# Reading a minibinder's interface with a DUF2250 protein

A tyrosine on one strand of the target, a bacterial DUF2250 domain-containing protein, offers a binder both a broad aromatic ring and a hydroxyl group. The site around it mixes greasy side chains, charges and exposed backbone.

Target sequence: MKFVFEGHEYELSDLELKILKYHKIMGPDYSKLISHRFHISLQEAFDIHKKLLSMGLLQKVTAPIINYHSKDKRLKSLKHRNHTYYDLSRTGKLLLREYERQIKEIELELEFPYKR

Starting minibinder, 75 residues: MEEEVERLIIRAERVAHPYIRKYSGKIRLTPEEEALLERAREKAAEYGDAGGRSEEVIDGLRFLNRFQEEVQASQ

The predicted pose of the binder on its target:
């Protein structure tokens, strides 16, 4: 699908738009995790991240630090050093906002084992 | 231990995911959902204290921390 934003034409698939929306909701993430969450191959997740990066819609970011409370009640942290993390760039955030305003709100497809 | 913790984390993520989509308003978990998330955190902490570093557990903890922030902000 083609979408014009700030005088530039972006050609984005539905899956690529969903991955942008995922990053808006979840923040930094890496391609292997994307492949798991969207049930796509690792190579396809790499390719999508590289495309979105090259389009200026994603940026590389520092891996987040994950905190948890150990059983001895001390705050501990974990980090994963072996992955490249991506997050929305400023352009990516603005493009996604305008897309959802003009076209439609993007819904992430999940199977829910329970109902409200 | 690792596989069990990974499955529990994934279940917790699936519980939390609908709340993140596009809802405005308060996030209200059922008691069963709250218990699942709490148990997932407890088992992940035990696993981390034992030196476990599964990507699925680490990533799930990050997601659950992010989700907890959204729950608190929605109040």

That tyrosine is target Y68, which initially lies against L61 on the binder's helix 3. Every structure and every effect on binding here comes from computation, not measurement. Each mutant is built on the best design so far, the incumbent, and compared with it. Swaps are always in the binder.

## Helix 3 and its surroundings

R14E/N65T changes a helix 1 arginine that grazes target F112, P113 and Y114, and a helix 3 asparagine that hydrogen-bonds to the backbone of target N67. The mutant ranks lower. It has no reliable pose, though the shorter threonine may fail to reach that backbone.

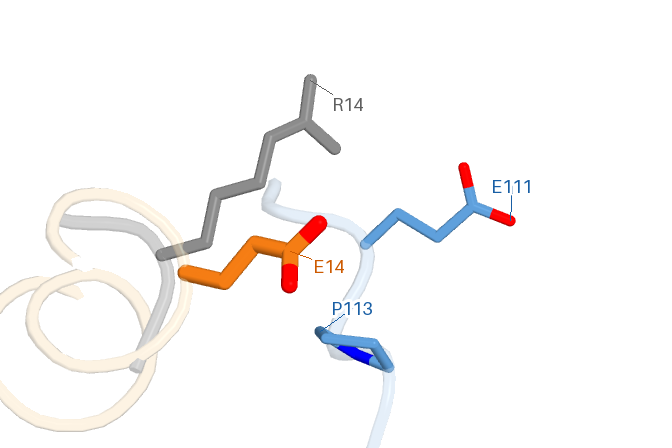
R14E laid onto the earlier pose near target E111 and P113, with the old side chain gray, the new one orange and target residues blue. Here and below, any dashes link polar atoms that lie close in one sampled model; only those that persist from model to model count as bonds in the text.

K22H/E56T replaces a loop lysine salt-bridged to target E107 and a helix 3 glutamate with no steady partner. It underperforms in silico. Its placement is uncertain, but a mostly neutral histidine would probably weaken the charge pair.

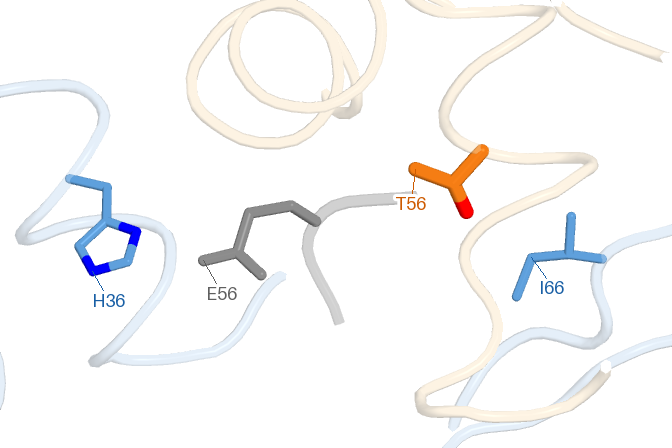
E56T superposed on the earlier pose, with target H36 and I66.

In E55R/R62F, the old glutamate touches target H80 and hydrogen-bonds to H83. The old arginine pairs with target D29, bonds to the P28 backbone and rests on P64 and I66. This mutant is expected to be a weaker binder. No dependable pose emerges; reversing one charge and deleting another plausibly disrupts these polar links.

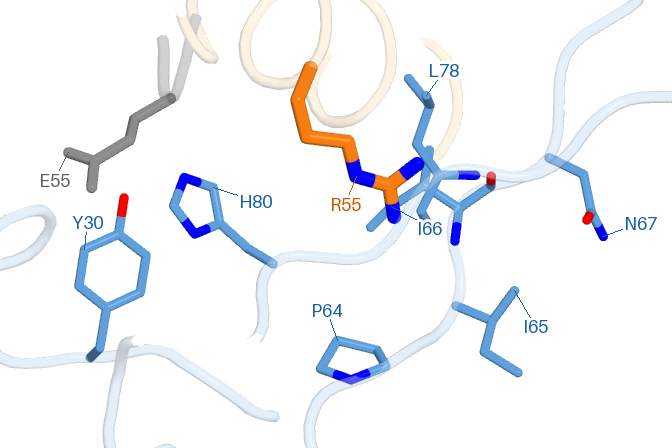
E55R on the earlier pose, with target residues including Y30, I66 and H80.

I10E puts an acid on helix 1, where the isoleucine has no lasting target contact. The result is inferior by the score and cannot be placed confidently. The contacts do not explain the drop.

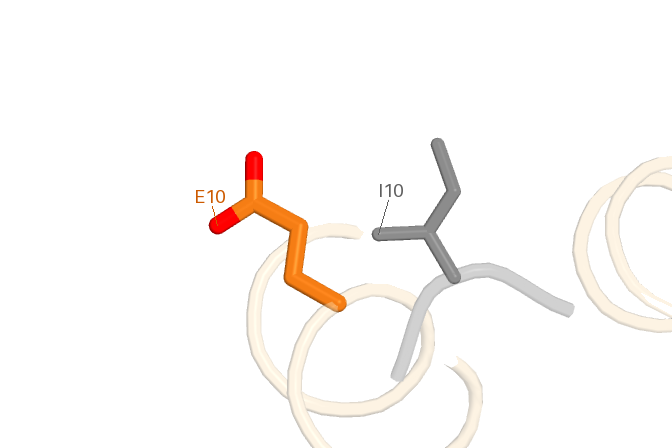
I10E on the earlier pose, with no target residue close enough to draw.

Y19D/D59V alters a helix 1 tyrosine without a steady partner and a helix 3 aspartate that hydrogen-bonds to target Y30 and touches L33. It ranks lower, with no trustworthy pose. Valine's side chain cannot make that bond, although either swap could be responsible.

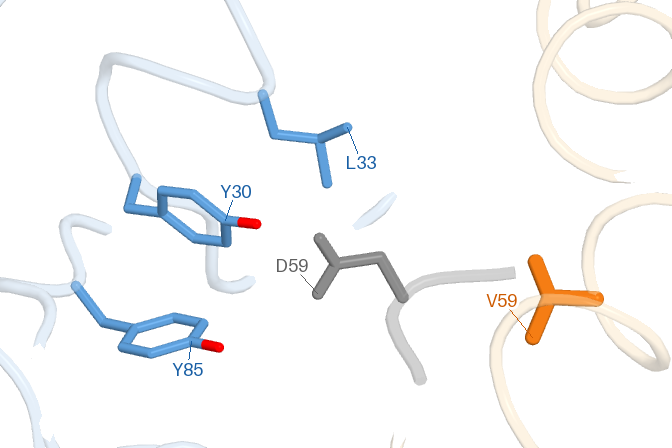
D59V on the earlier pose, beside target Y30, L33 and Y85.

Y19Q/R62Y changes the same tyrosine, plus the arginine linked to target P28 and D29. A weaker binder is expected. The geometry is unresolved, but both mutants with an aromatic at binder position 62 fall behind, suggesting that a ring cannot stand in for arginine's charge.

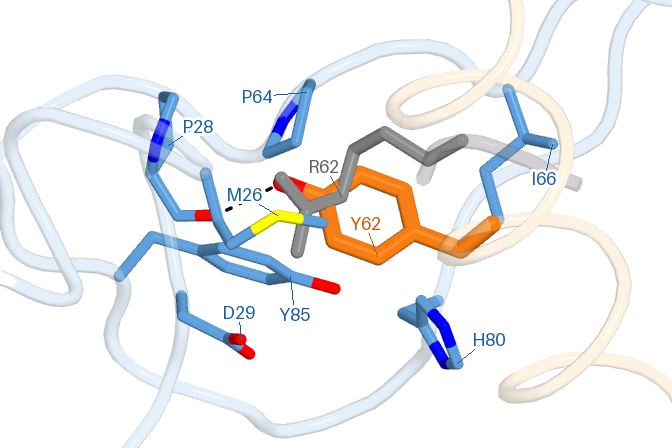
R62Y amid target residues including P28, D29, P64 and I66.

## Helices 1 and 2

E6L/I10E exchanges two helix 1 residues, neither in steady contact with the target. The mutant outperforms the start by a wide margin in silico and becomes the incumbent. The pose shifts: binder E10 brushes target F112, P113 and R116, binder R21 makes a backbone-to-backbone hydrogen bond with target L108, and binder F63 meets target R37. Since I10E alone ranks lower, L6 makes the difference in this pairing. It has no steady contact here, so it may act indirectly, through how helix 1 sits.

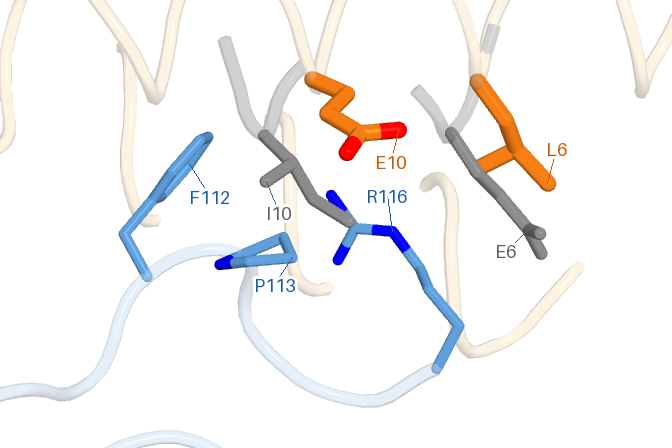
E6L and I10E, with target F112, P113 and R116.

G48I adds a side chain on helix 2, where glycine only skims target Y68. It is superior by the score and is carried forward. Isoleucine nestles against target Y68 and L78, probably burying greasy surface that glycine leaves open. Meanwhile, binder R62 trades its salt bridge with target D29 for a bond to the M26 backbone.

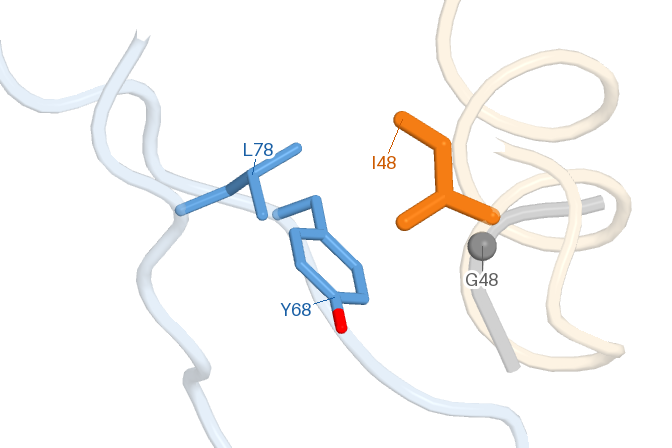
G48I beside target Y68 and L78.

I20P/E70D replaces a helix 1 isoleucine resting on target L108 and a helix 3 glutamate grazing target I25. The pair ranks far lower and yields no reliable pose. Proline is the likelier culprit, since it lacks the backbone hydrogen that a helix uses for bonding.

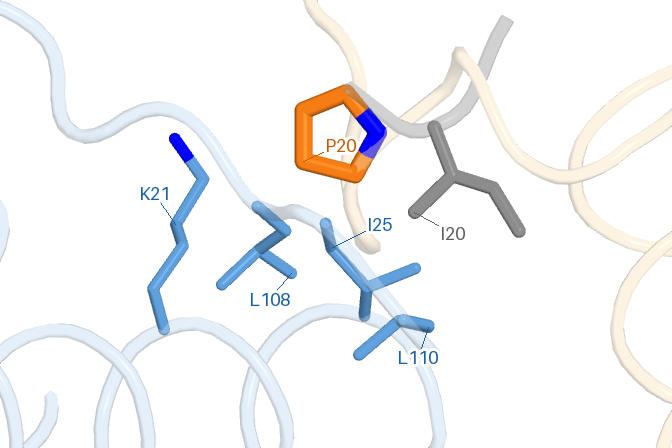
I20P on the earlier pose, with target K21, I25, L108 and L110.

L6K puts a charge in place of a leucine that now lightly touches target F112 and Y114. It is expected to be a much weaker binder. Lysine finds no steady partner, binder I9 and E10 leave target F112, and binder I20 leaves target L108. New contacts, including a salt bridge from binder E55 to target K32, apparently fail to compensate. Leucine may help seat helix 1 on this hydrophobic stretch.

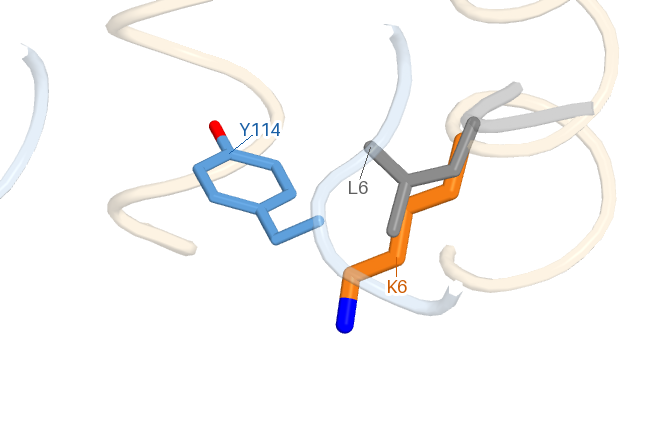
L6K near target Y114.

## The target's strands and the rim

Y23E/N65E replaces a loop tyrosine lying on target I25 and the asparagine bonded to the target N67 backbone. It underperforms badly in silico. Binder E23 gains a salt bridge with target K24 but sits near the like charge of target E100, while binder E65 bonds to target H69. Packing is lost at target F112 and L108. That loss and the repulsion may outweigh the new polar links.

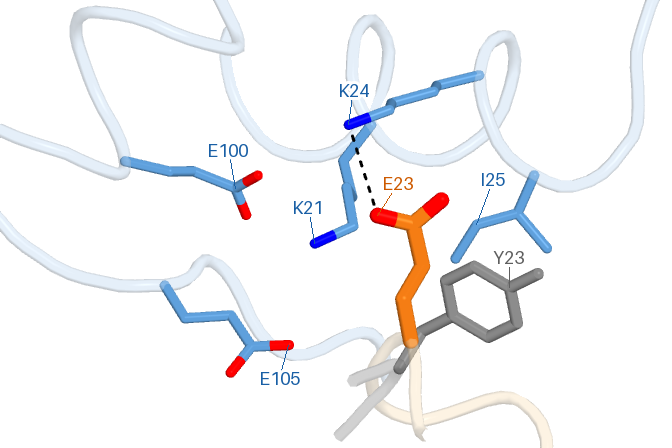
Y23E among target K21, K24, I25, E100 and E105.

D49E/I58L alters a helix 2 aspartate that engages target S70, the K71 backbone and K76, and a helix 3 isoleucine against target I66, L78 and H80. The mutant ranks about level, so the incumbent stays. Glutamate keeps the salt bridge to target K76, and leucine still covers target I66 and L78. Preserving charge and greasiness seems sufficient.

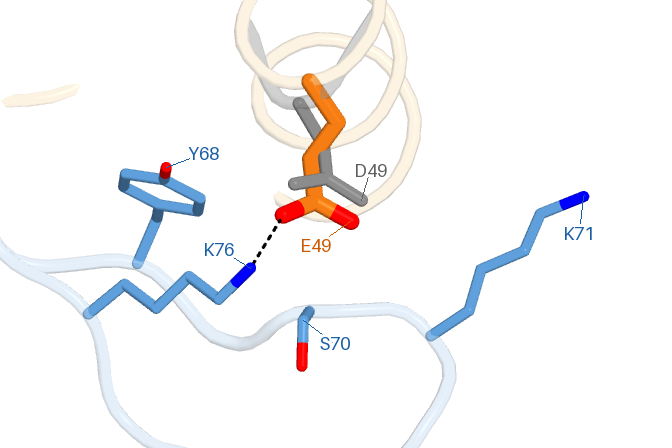
D49E with target Y68, S70, K71 and K76.

E70A trims the glutamate at the edge of target I25. The score is essentially unchanged, and the swap is not kept. Alanine makes no steady contact, and gains elsewhere accompany losses, suggesting that the acid contributes little.

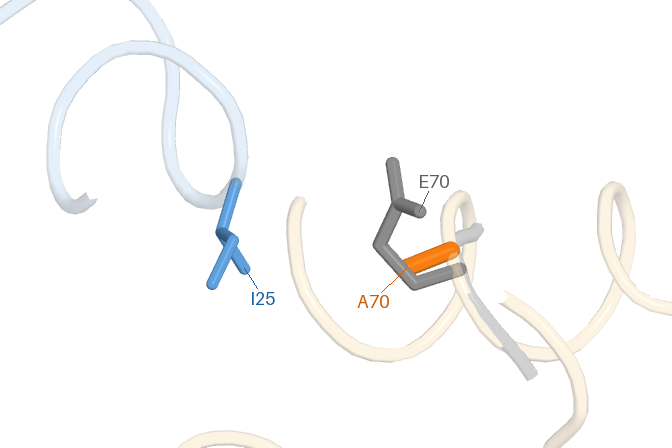
E70A near target I25.

I48L rearranges the side chain lying on target Y68 and L78. It ties in silico, leaving I48 in place. Leucine touches the same pair, so hydrophobic bulk probably matters more than branching.

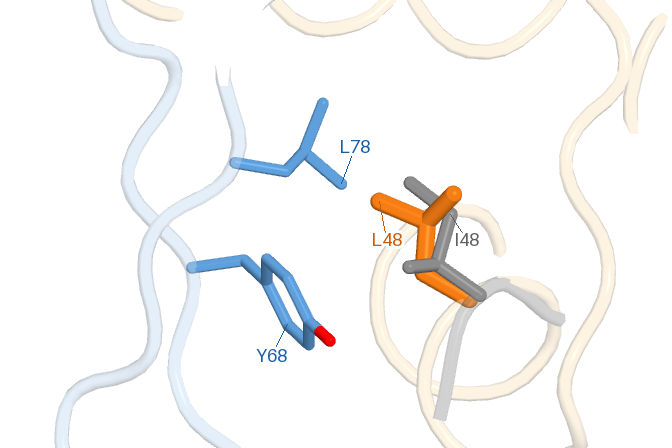
I48L beside target Y68 and L78.

## The binder's loops and the patch around target M26

K22G removes a loop side chain in slight contact with target E105 and E107. The mutant is far inferior by the score. The pose shifts, with glycine grazing target K21, binder I20 moving onto target Y22 and M26, and binder I9, E10 and E13 leaving target F112. Lysine may steer the loop toward the target's acids, and glycine's flexibility could add to the cost.

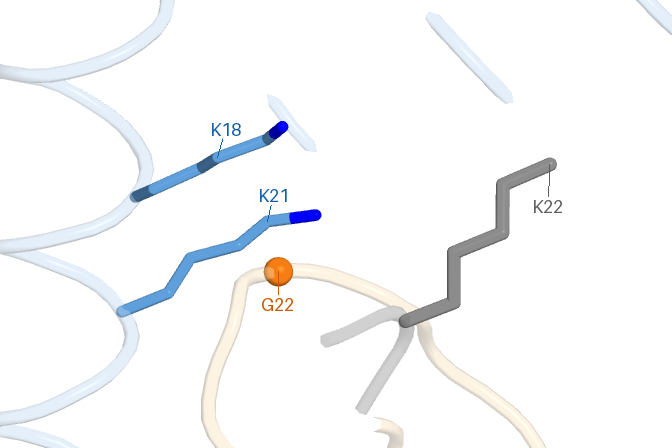
K22G near target K18 and K21, with the old binder laid onto the new pose.

S24K/F63M changes a loop serine hydrogen-bonded to target E105 and a helix 3 phenylalanine pressed against target M26 and R37. It ranks much lower. Lysine finds no lasting partner, and methionine retains only target M26. Either the missing bond or the missing ring could explain the fall.

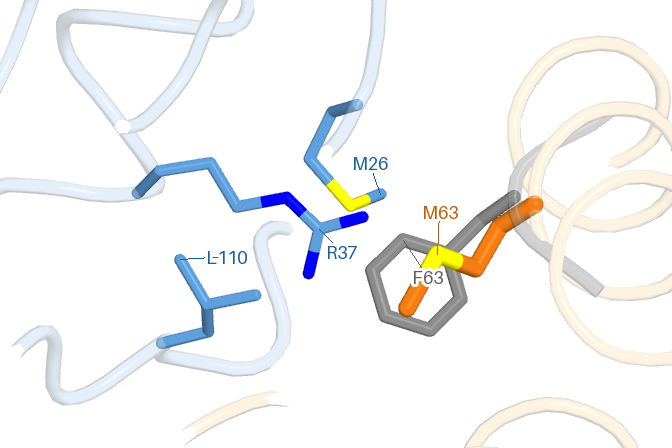
F63M with target M26, R37 and L110.

F63Q/R66E replaces that phenylalanine and a helix 3 arginine that bonds to the target I25 backbone and leans on target M26. A far weaker binder is expected, and no pose is dependable. Glutamine presumably covers the methionine poorly, while glutamate cannot donate arginine's hydrogen bond.

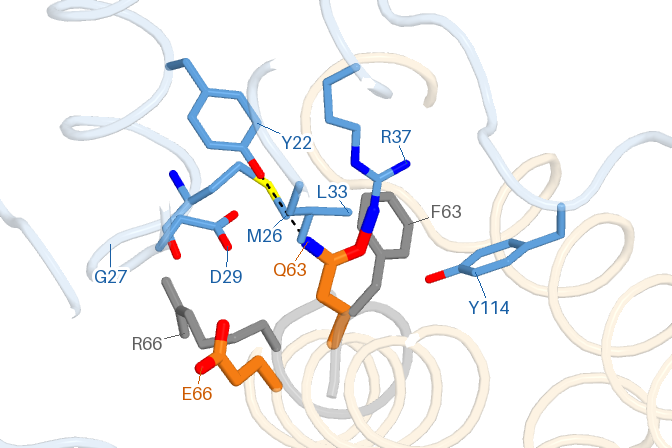
F63Q and R66E, with target residues including M26, D29 and R37.

L6I/K22S alters two light contacts, the leucine's with target F112 and Y114 and the lysine's with target E105 and E107. It underperforms in silico. Neither new residue holds a partner, and the pose shifts, taking helix 1 off target F112 and toward R37. The resemblance to K22G hints that losing lysine matters, but the swaps are not separated.

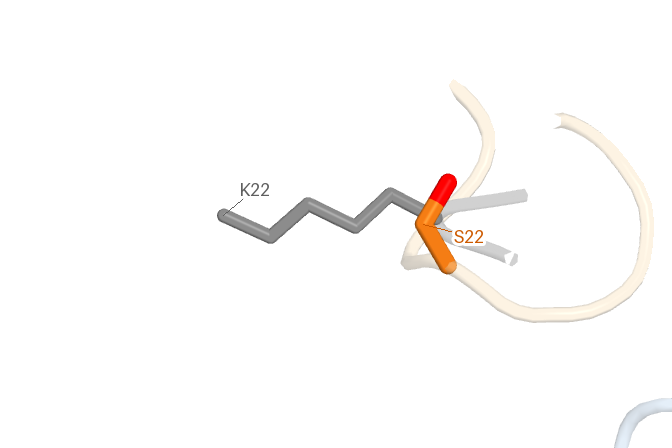
K22S with the old binder laid onto the new pose and no target residue close enough to draw.

R53K/E70L changes a loop arginine resting on target L78 and the glutamate skimming target I25. The mutant ranks higher and becomes the incumbent. Lysine has no steady contact, while leucine brushes target I25 and M26. Binder I20 now settles on both, and binder E55 gains a hydrogen bond to target H80, although bonds to the target K71 and M26 backbones disappear. Better hydrophobic cover may explain the gain, but neither swap can take sole credit.

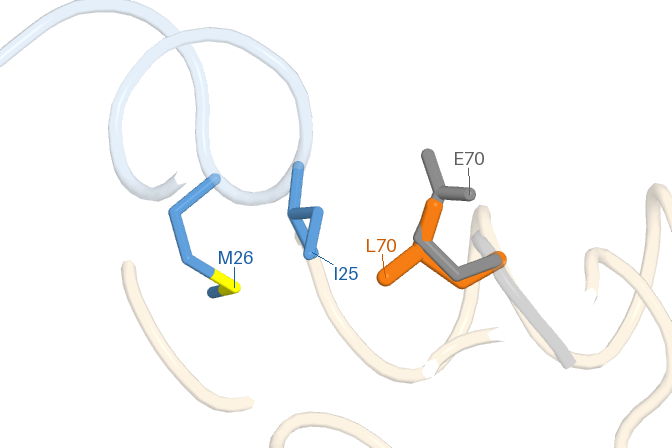
E70L beside target I25 and M26.

## What the target wants

The best design overall carries E6L/I10E/G48I/R53K/E70L and is expected to be a much stronger binder than the start, with a confidently predicted interface.

Final sequence: MEEEVLRLIERAERVAHPYIRKYSGKIRLTPEEEALLERAREKAAEYIDAGGKSEEVIDGLRFLNRFQELVQASQ

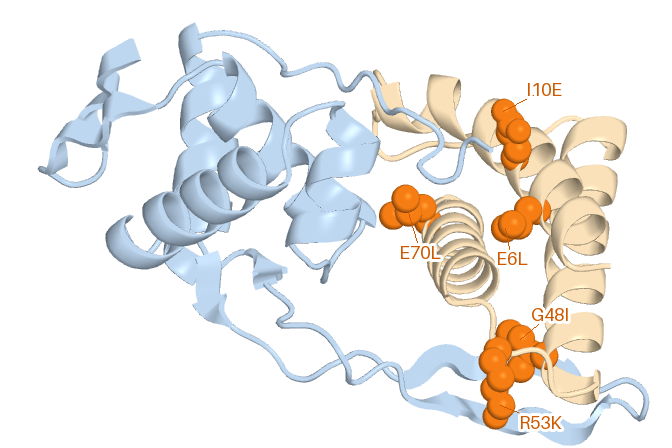
The final complex, with the target pale blue, the binder pale orange and side chains that differ from the start as orange spheres.

The predictions favor a polar center on helix 3. Binder E55 bonds to target H80 and H83, binder D59 to target Y30, H80 and Y114, and binder R62 pairs with target D29. Binder N65 and R66 supply side chains that hydrogen-bond to the target's backbone.

Around this center, they favor hydrophobic cover: isoleucine or leucine at binder position 48 for target Y68 and L78, and binder I20 and F63 around target M26, with L70 at the edge. Helix 1 does best lying along target F112, with leucine at binder position 6. Complementary charges line the rim, with either acid at binder position 49 for target K76, binder K22 for target E107, and binder E13 for target R37.

The clearest things to avoid are lysine at binder position 6 and glycine at 22. On the less certain evidence of paired swaps, the predictions also disfavor proline in helix 1, aromatics at 62, acids at 23, 65 or 66, and loss of the ring at 63.